Shaping a minibinder against a serine aminopeptidase S33 domain-containing protein

The target is a serine aminopeptidase S33 domain-containing protein from Bacillales.

Target sequence: MGNRTKRWLTATGIVTGISAAVGSAIGLLATNRLMYMKKKEDDVILQREISAKRFDEGWYNAVRKSERWVDSPNGYRLKAVLLEPLDTNHYVVISHGVTENKINSVKYARVFERLGFNSVIYDHRRHGDSEGRTTSFGHYEKTDLGAIMDELRGYAGKHAIIGVHGESMGAATALLYAGSVGDEADFYIADCPFSDFTEQVLHILRRSTPLRTGFAIRLANVFLKVRDGYTLDLVSPRQSVVNIRRPVLFIHSLEDDFILPAMTKELYELKPEPKSIRLFEKGAHAQSYNENAEEYEQAIRSFLHEHGLLPNDAEDRPGIA

Starting minibinder sequence: MDVDKMSQDEMMQIVMDYIADPLNEQNRKNMKEFLLWVAKKAYGDDPELYEFLKKLIEKTFGS

Predicted structure:
């Protein structure tokens, strides 16, 4: 073998090796950003909600509540808190967005209290006090929610009105659960969901980098499957909502440029009746309630009233008096 | 090397060490073992593709 041939073979081997290493780095970086997305610190979340007057310490300390560990079929435990300010067996399960924890859900629990519901707040896998190694944007979270729903239905009884509220990743989780795991809730409220996680990742990549996003997605899927056992295509609320028979209220803010409102409009169009949609002019991503609190609550009240799901309406029956 | 037990930082370090010095024998060995693990986990259910990838990796990194 001539000296020139040996030099070509050595150079080819190095170029091939470096190309494989660069691809691996891209795949690992992308999947680290998904699986281990940096979370907000728990004390930062609490202080933010206190400062904004969305978390009232006096109310929270006084409210009747009980903590529960819920065993996930995915092999870990989830921390849940039943918030029971009312003497009722009607509940809303509240699913927080990525990087948050169950304290961000307390503002919604206060809304549902005024509407006649107790609440279950819980931490997603890898968030807050819950166990779990990675975030999967609804893939494993949908069956985690299923475990929460099964325990709650057993506790509250077959005649209880049970709803699910979700924000961002929590909204996607609620829709994935309802369309592909179980439909044990009587209603769903999906606030700022993505309609397809591959498209959401592409949207973010197109804003952040000049690189070919399709190649990055393919590498991410190889490494995600190897490292976390699923691919992005499995996280697709738009494929699930066609199966949801219960009422869904879709909520989004038109200013949201992180998860585009078009995604919620797509979900609304695909969901069969019964369904409602409310789009707010104000609010960045996940800020619909924070910027439109009174209108947000009223949209939920009207939706529940329209479908006969508002517990307080039943209180008008002739009383014992 | 047991890649199944590696943290995210340990996997990235294997890749970055190889990029920094691709002629270092230990870096080449580590990168080869990492890629064999990926090939097995991603494509092990397709024996013909897996054997092709395994041979390609072994040739690229020096048996």
């Amino acid at each position: 073998m001539g000296n020139r041939t040996k030099r070509w073979l050595t150079a080819t081997g190095i170029v091939t090796g470096i190309s494989a290493a660069v691809g691996s780095a891209i795949g690992l970086l992308a999947t680290n950003r998904l699986m281990y997305m940096k979370k907000k610190e728990d004390d930062v979340i609490l202080q933010r909600e206190i400062s904004a007057k969305r978390f009232d310490e006096g109310w929270y300390n006084a409210v009747r509540k009980s903590e529960r560990w819920v065993d996930s079929p995915n092999g870990y435990r989830l921390k849940a808190v039943l918030l029971e300010p009312l003497d009722t067996n009607h509940y809303v399960v509240i699913s927080h967005g990525v990087t948050e924890n169950k304290i961000n859900s307390v503002k919604y629990a206060r809304v549902f209290e005024r509407l006649g519901f107790n609440s279950v707040i819980y931490d997603h896998r890898r968030h807050g006090d819950s166990e779990g190694r990675t975030t999967s944007f609804g893939h494993y979270e949908k069956t985690d929610l299923g475990a929460i729903m099964d325990e709650l239905r057993g506790y509250a009884g077959k005649h209880a009105i049970i709803g699910v509220h979700g924000e961002s990743m929590g909204a996607a989780t609620a829709l994935l659960y309802a369309g592909s795991v179980g439909d044990e809730a009587d209603f769903y409220i999906a606030d700022c969901p993505f309609s397809d996680f591959t498209e959401q990742v592409l949207h973010i990549l197109r804003r952040s980098t000049p690189l070919r996003t399709g190649f990055a997605i393919r590498l991410a899927n190889v490494f995600l499957k190897v490292r976390d056992g699923y691919t992005l295509d499995l996280v697709s609320p738009r494929q699930s909502v066609v199966n949801i028979r219960r009422p869904v209220l879709f909520i989004h803010s038109l200013e949201d440029d992180f998860i585009l409102p078009a995604m919620t409009k797509e979900l609304y169009e695909l969901k069969p009746e019964p369904k409602s949609i409310r789009l707010f002019e104000k609010g960045a991503h996940a800020q619909s309630y924070n910027e439109n609190a009174e209108e947000y609550e009223q949209a939920i009240r009207s939706f529940l009233h329209e479908h006969g799901l508002l517990p307080n309406d039943a209180e008008d029956r002739p009383g014992i008096a | 090397m047991d890649v199944d037990k590696m943290s995210q930082d340990e996997m990235m370090q294997i890749v970055m060490d190889y990029i920094a010095d691709p002629l270092n024998e230990q870096n080449r060995k580590n990168m080869k073992e990492f890629l064999l693990w990926v090939a097995k986990k991603a494509y092990g259910d397709d024996p013909e593709l897996y054997e092709f990838l395994k041979k390609l990796i072994e040739k690229t990194f020096g048996s």

Every structure and binding effect here is a computer prediction, not a measurement.

Step 1. How does the binder with p.Gln8Val/p.Pro22Phe compare with the starting design?

Result: It probably underperforms by far, so the start remains the working design. Binder Gln8 originally rests against target Asn32 and Tyr36, and binder Pro22 against target Ile18. The variant has no reliable placement; valine may suit the first helix poorly, or the following loop may need proline's rigidity.

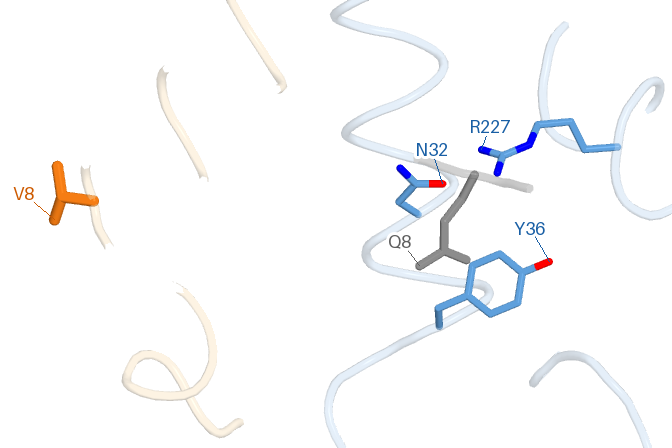
The p.Gln8Val change on the earlier pose, old side chain gray and new orange, with target Asn32, Tyr36 and Arg227 blue. Each close-up shows one of several predicted models, with close polar atoms joined by dashes; some don't hold up in repeat predictions, and the text doesn't count them.

Step 2. Does p.Pro22Val/p.Leu23Tyr raise, lower or preserve binding?

Result: It sharply lowers predicted binding and is dropped. These binder loop residues originally cover target Ile18 and Ile14, respectively. Replacing both leaves the complex uncertain, perhaps by reshaping a loop fitted to those isoleucines.

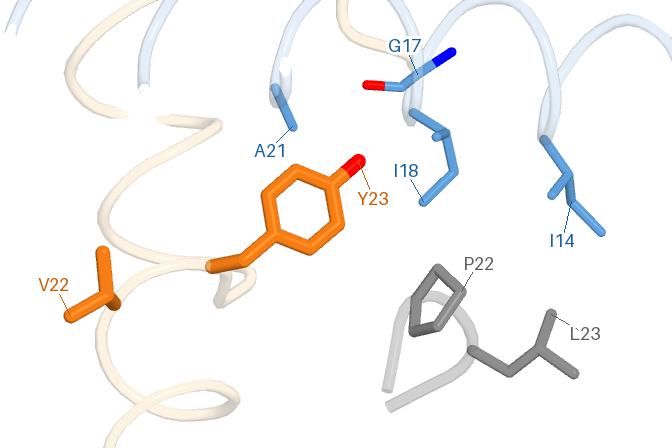
Changes p.Pro22Val/p.Leu23Tyr overlaid on the earlier pose, beside target Ile14 and Ile18.

Step 3. Does p.Tyr18Asn/p.Ala42Glu favor or disfavor binding?

Result: It strongly disfavors modelled binding and is discarded. Binder Tyr18 spans target Gly17, Ile18 and Ala21, while binder Ala42 grazes target Val222, Lys225 and Val226. No trustworthy arrangement emerges afterward; small, polar asparagine plausibly cannot replace the ring.

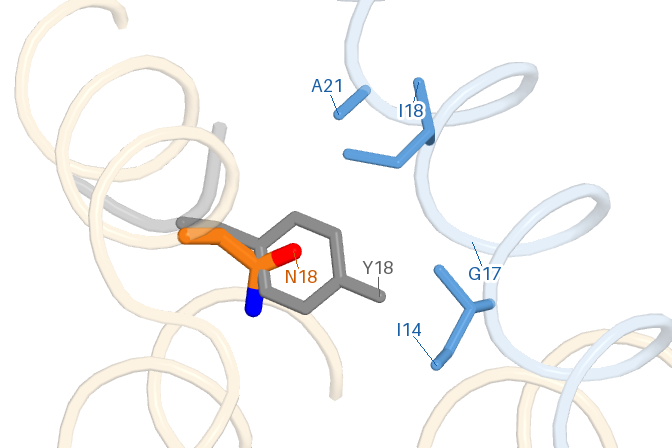
The p.Tyr18Asn change on the earlier pose, near target Gly17, Ile18 and Ala21.

Step 4. Can p.Gln8Phe/p.Ile19Val be regarded as beneficial?

Result: Yes, it is predicted to help, and this becomes the working design. Binder position 8 trades target Tyr36 for Leu28 and Leu29 while keeping Asn32, plausibly because an aromatic ring suits leucines. The shorter binder Val19 only brushes target Ile18 and Ala21. Elsewhere, the backbone of binder Ala42 gains a hydrogen bond to target Lys225, while binder Val15 and Phe34 lose target Ser24 and Leu28, respectively. Neither change can be credited alone.

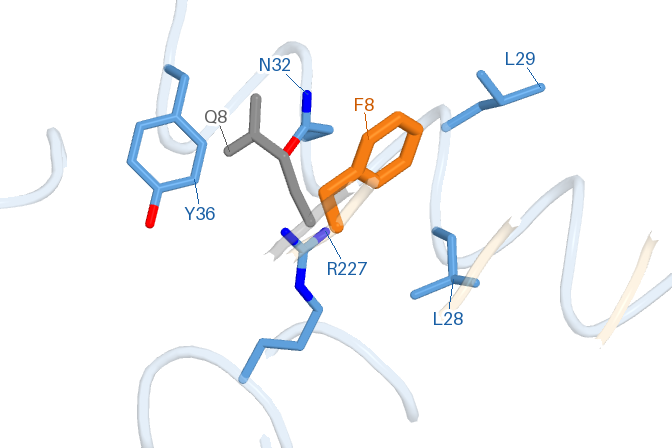
The p.Gln8Phe change among target Leu28, Leu29, Asn32 and Tyr36.

Step 5. What happens to binding with p.Phe8Leu/p.Phe61Asn?

Result: Computed binding decreases steeply, and both phenylalanines stay. The binder gives up one ring beside target Leu28 and Leu29 and another, in its third helix, against target Gly17. Its placement becomes doubtful, and either loss could be responsible.

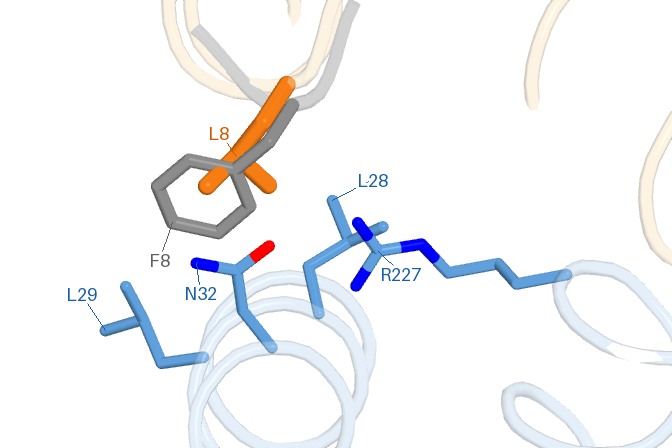
The p.Phe8Leu change beside target Leu28, Leu29 and Asn32.

Step 6. How does p.Val3Phe/p.Val19Ile fare against the working design?

Result: It probably outperforms it, and both changes carry forward. Restored binder Ile19 settles against target Ala21 and Val22, reaching further than valine, and binder Val15 regains target Ser24. Better filling may explain the gain. Binder loop position 3 has no lasting contact before or after, though it could contribute indirectly.

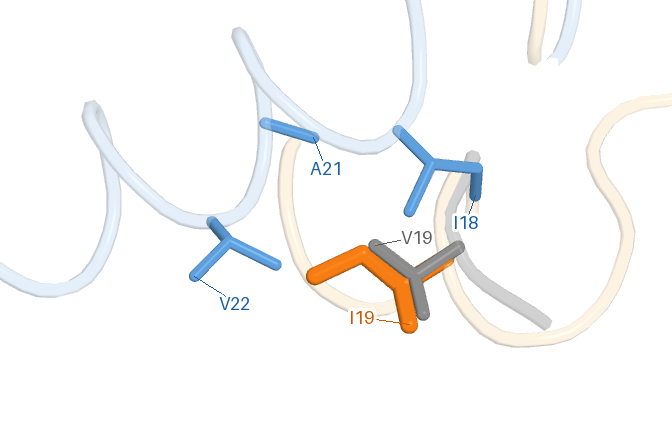
The p.Val19Ile change facing target Ile18, Ala21 and Val22.

Step 7. Is binding raised, lowered or preserved by p.Phe8Arg/p.Lys41Met?

Result: Predicted binding is greatly lowered, so neither change is kept. Arginine brings charge where binder Phe8 meets the target's leucines, while methionine replaces binder Lys41, which lies against target Val226. Charge on that greasy patch may be costly, but there is no dependable complex to inspect.

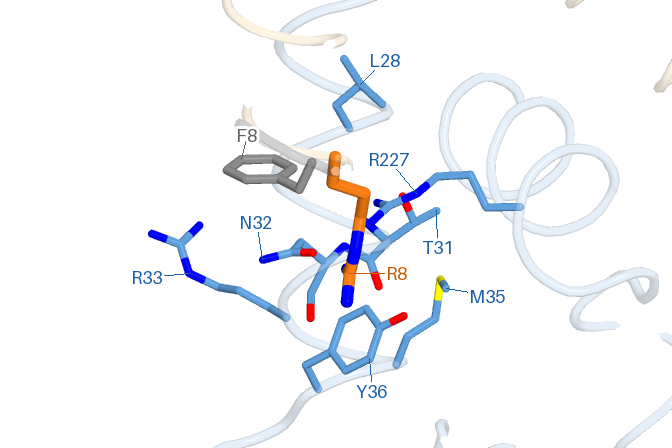
The p.Phe8Arg change on the earlier pose, near target Leu28, Asn32 and Arg227.

Step 8. Is p.Val15Phe/p.Thr60Tyr favorable or unfavorable for binding?

Result: It is predicted to be highly unfavorable and is set aside. Binder Val15 fits against target Ala21, Ser24 and Ala25, and binder Thr60 against target Thr16. The variant finds no convincing fit, perhaps because large rings crowd closely approaching helices.

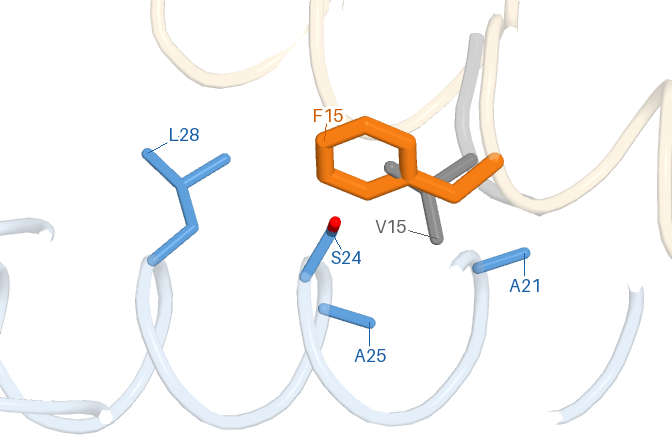
The p.Val15Phe change opposite target Ala21, Ser24 and Ala25.

Step 9. Does p.Val15Asp/p.Tyr18Ala benefit engagement of the target?

Result: No, it is computed to be severely detrimental and is rejected. Binder Asp15 keeps valine's neighbors and adds hydrogen bonds to target Ser24 and the backbone of target Ala25. However, binder Ala18 merely skims target Ala21, and binder Met11 loses target Arg227. The new bonds probably cannot repay burying a charge and removing the ring.

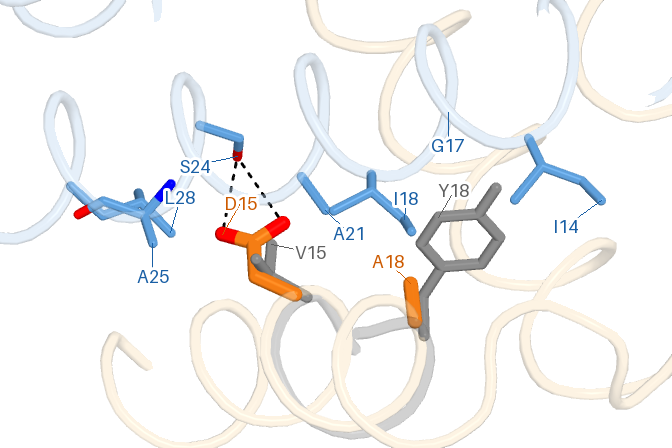
Changes p.Val15Asp/p.Tyr18Ala along target Gly17, Ile18, Ala21, Ser24 and Ala25.

Step 10. How does p.Ile19Leu/p.Thr60Val compare with the working design?

Result: It probably matches it and is not adopted. Binder Leu19 retains target Ala21 and Val22 and adds Ile18, while binder Val60 still meets target Thr16. Both replacements roughly preserve size, which may be why they are tolerated.

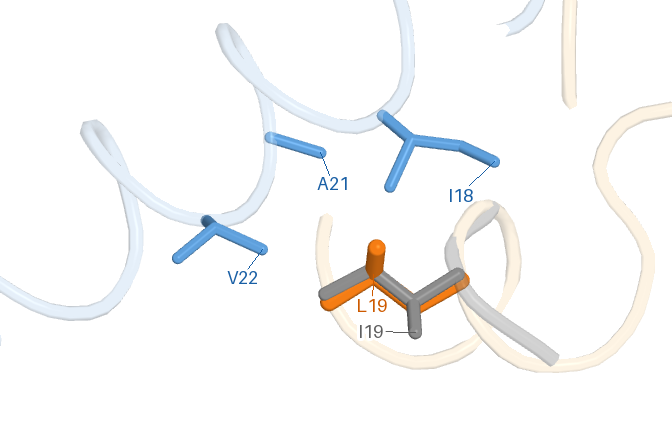
The p.Ile19Leu change next to target Ile18, Ala21 and Val22.

Step 11. What becomes of binding after p.Ala42Asn/p.Tyr43Val?

Result: Expected binding falls a long way, and the working design stands. In the binder's second helix, Ala42 offers its backbone to target Lys225, and Tyr43 lightly touches target Val222. The variant cannot be placed with confidence; both newcomers are weaker helix formers and might disturb this segment.

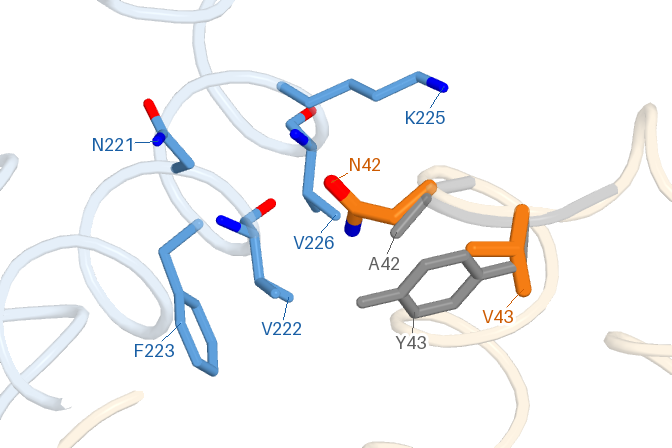
Changes p.Ala42Asn/p.Tyr43Val on the earlier pose, by target Val222, Lys225 and Val226.

Step 12. Will p.Tyr18Phe/p.Val38Met raise, lower or preserve binding?

Result: It lowers predicted binding and is left behind. Binder Phe18 keeps tyrosine's partners, and binder Met38 reaches target Val226 as well as Phe223, which valine already meets. These contacts do not explain the decline.

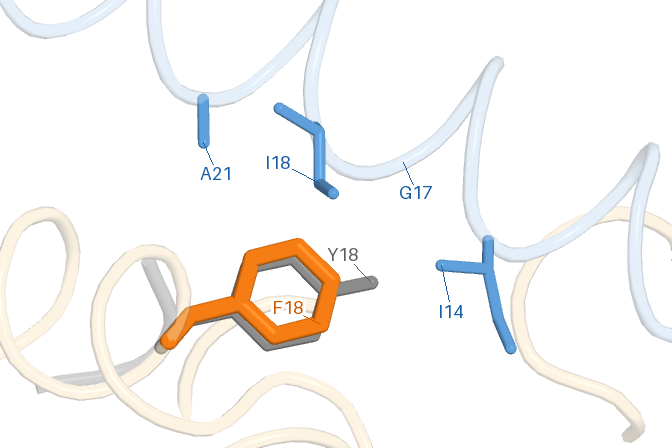
The p.Tyr18Phe change over target Gly17, Ile18 and Ala21.

Step 13. Does p.Ile19Met/p.Met31Leu work for or against binding?

Result: It works heavily against modelled binding and is dropped. Binder Ile19 and Met31 converge on target Ala21 from the first and second helices. Although both replacements are hydrophobic, no credible complex results, suggesting that shape matters too.

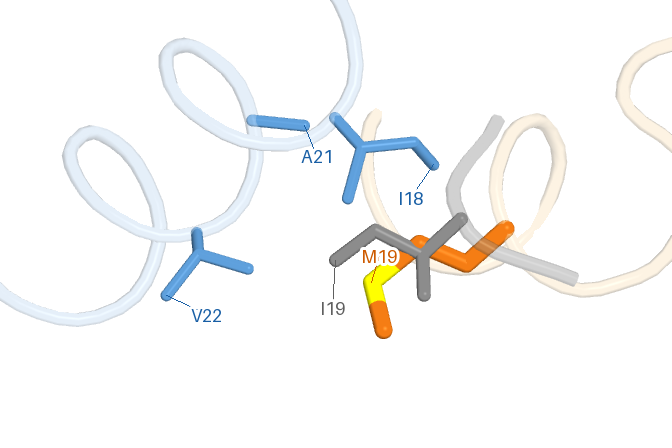
The p.Ile19Met change on the earlier pose, with target Ile18, Ala21 and Val22.

Step 14. Can p.Tyr18Asp/p.Val38Leu be considered beneficial?

Result: No, it is predicted to be very harmful and is not retained. Aspartate puts charge where the binder's ring covers a nonpolar patch, and leucine enlarges the side chain facing target Phe223. Either could account for the unresolved binding position.

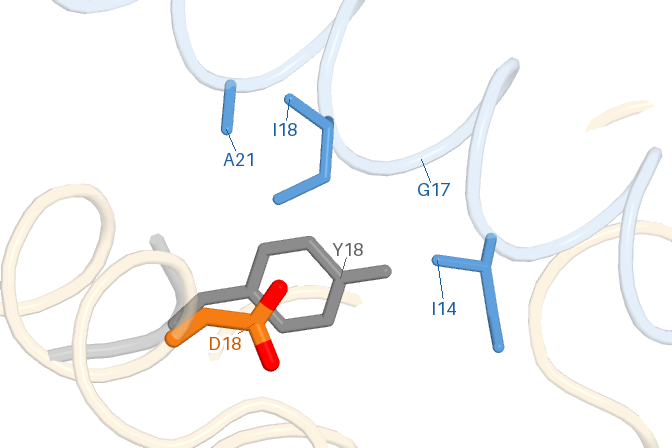
The p.Tyr18Asp change on the earlier pose, against target Gly17, Ile18 and Ala21.

Step 15. What does introducing p.Met11Leu/p.Asp45Leu do to binding?

Result: Predicted binding increases, and both changes enter the working design. Binder Leu11 keeps target Leu28 but releases Arg227. Binder loop position 45 loses its salt bridge to target Lys225 and has no stable partner. Meanwhile, binder Phe34 and Leu35 gain target Ser24 and Ala20, respectively, and binder Ile19 loses target Val22. Better seating of the second helix may outweigh the losses, though neither change is tested alone.

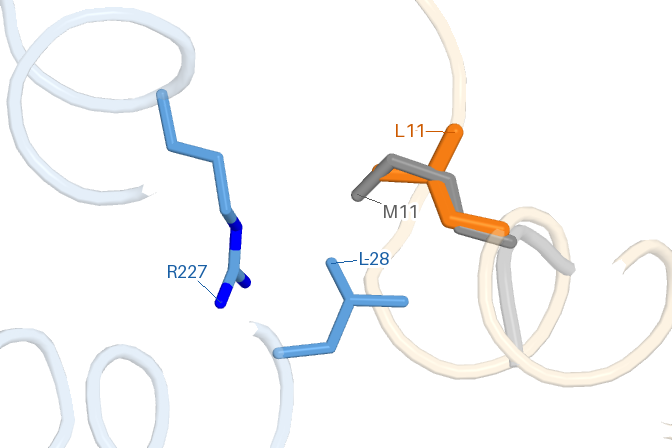
The p.Met11Leu change near target Leu28 and Arg227.

Step 16. How does p.Pro22Lys/p.Val38Glu perform against the working design?

Result: It probably underperforms by a wide margin and is discarded. Charged side chains replace the binder's nonpolar contacts with target Ile18 and Phe223. No reliable complex is found, plausibly because charges resist leaving water for such surfaces.

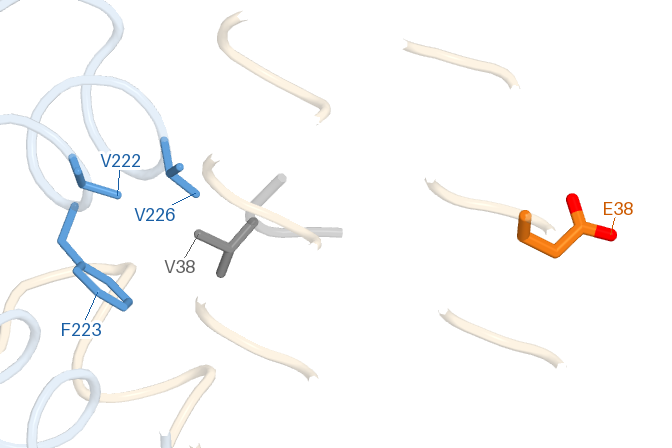
The p.Val38Glu change on the earlier pose, near target Val222, Phe223 and Val226.

The best design comes from step 15. It carries p.Val3Phe/p.Gln8Phe/p.Met11Leu/p.Asp45Leu, has a confidently modelled interface, and is predicted to far outperform the start.

Final sequence: MDFDKMSFDELMQIVMDYIADPLNEQNRKNMKEFLLWVAKKAYGLDPELYEFLKKLIEKTFGS

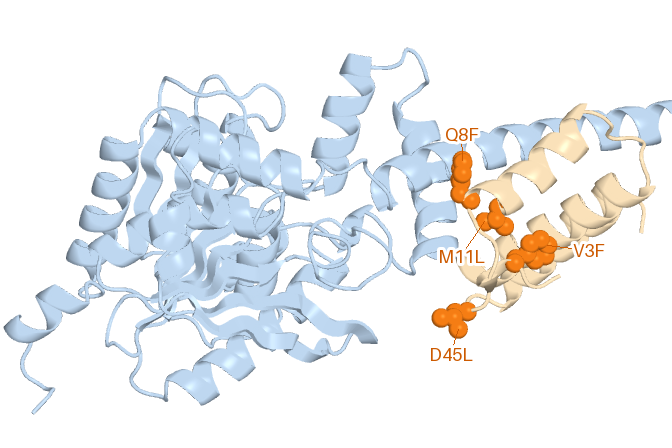
The whole final complex, target pale blue and binder pale orange, with side chains that differ from the start as orange spheres.

What, then, does this target want? The predictions favor closely fitted, mostly hydrophobic coverage of its helical stretches from Ile14 to Asn32 and around Phe223 and Val226. On the binder's first helix, that means aromatic Phe8 and nonpolar Leu11 and Met12 around the target's leucines, compact Val15 against its alanines, the Tyr18 ring over target Gly17, and isoleucine or perhaps leucine at position 19. Binder Pro22 and Leu23 cover the target's isoleucines.

On the binder's second helix, hydrophobic Met31 and Leu35 meet target alanines, Phe34 and small Val38 meet target Phe223, and the large Trp37 and long Lys41 meet target Val226. Threonine or valine appears to serve at binder position 60.

The predictions argue against charge at binder positions 8, 15, 18, 22 and 38, bulky rings at 15 and 60, and replacing Tyr18 or Pro22, although each warning rests on paired changes. They favor preserving nonpolar fit over adding hydrogen bonds at its expense.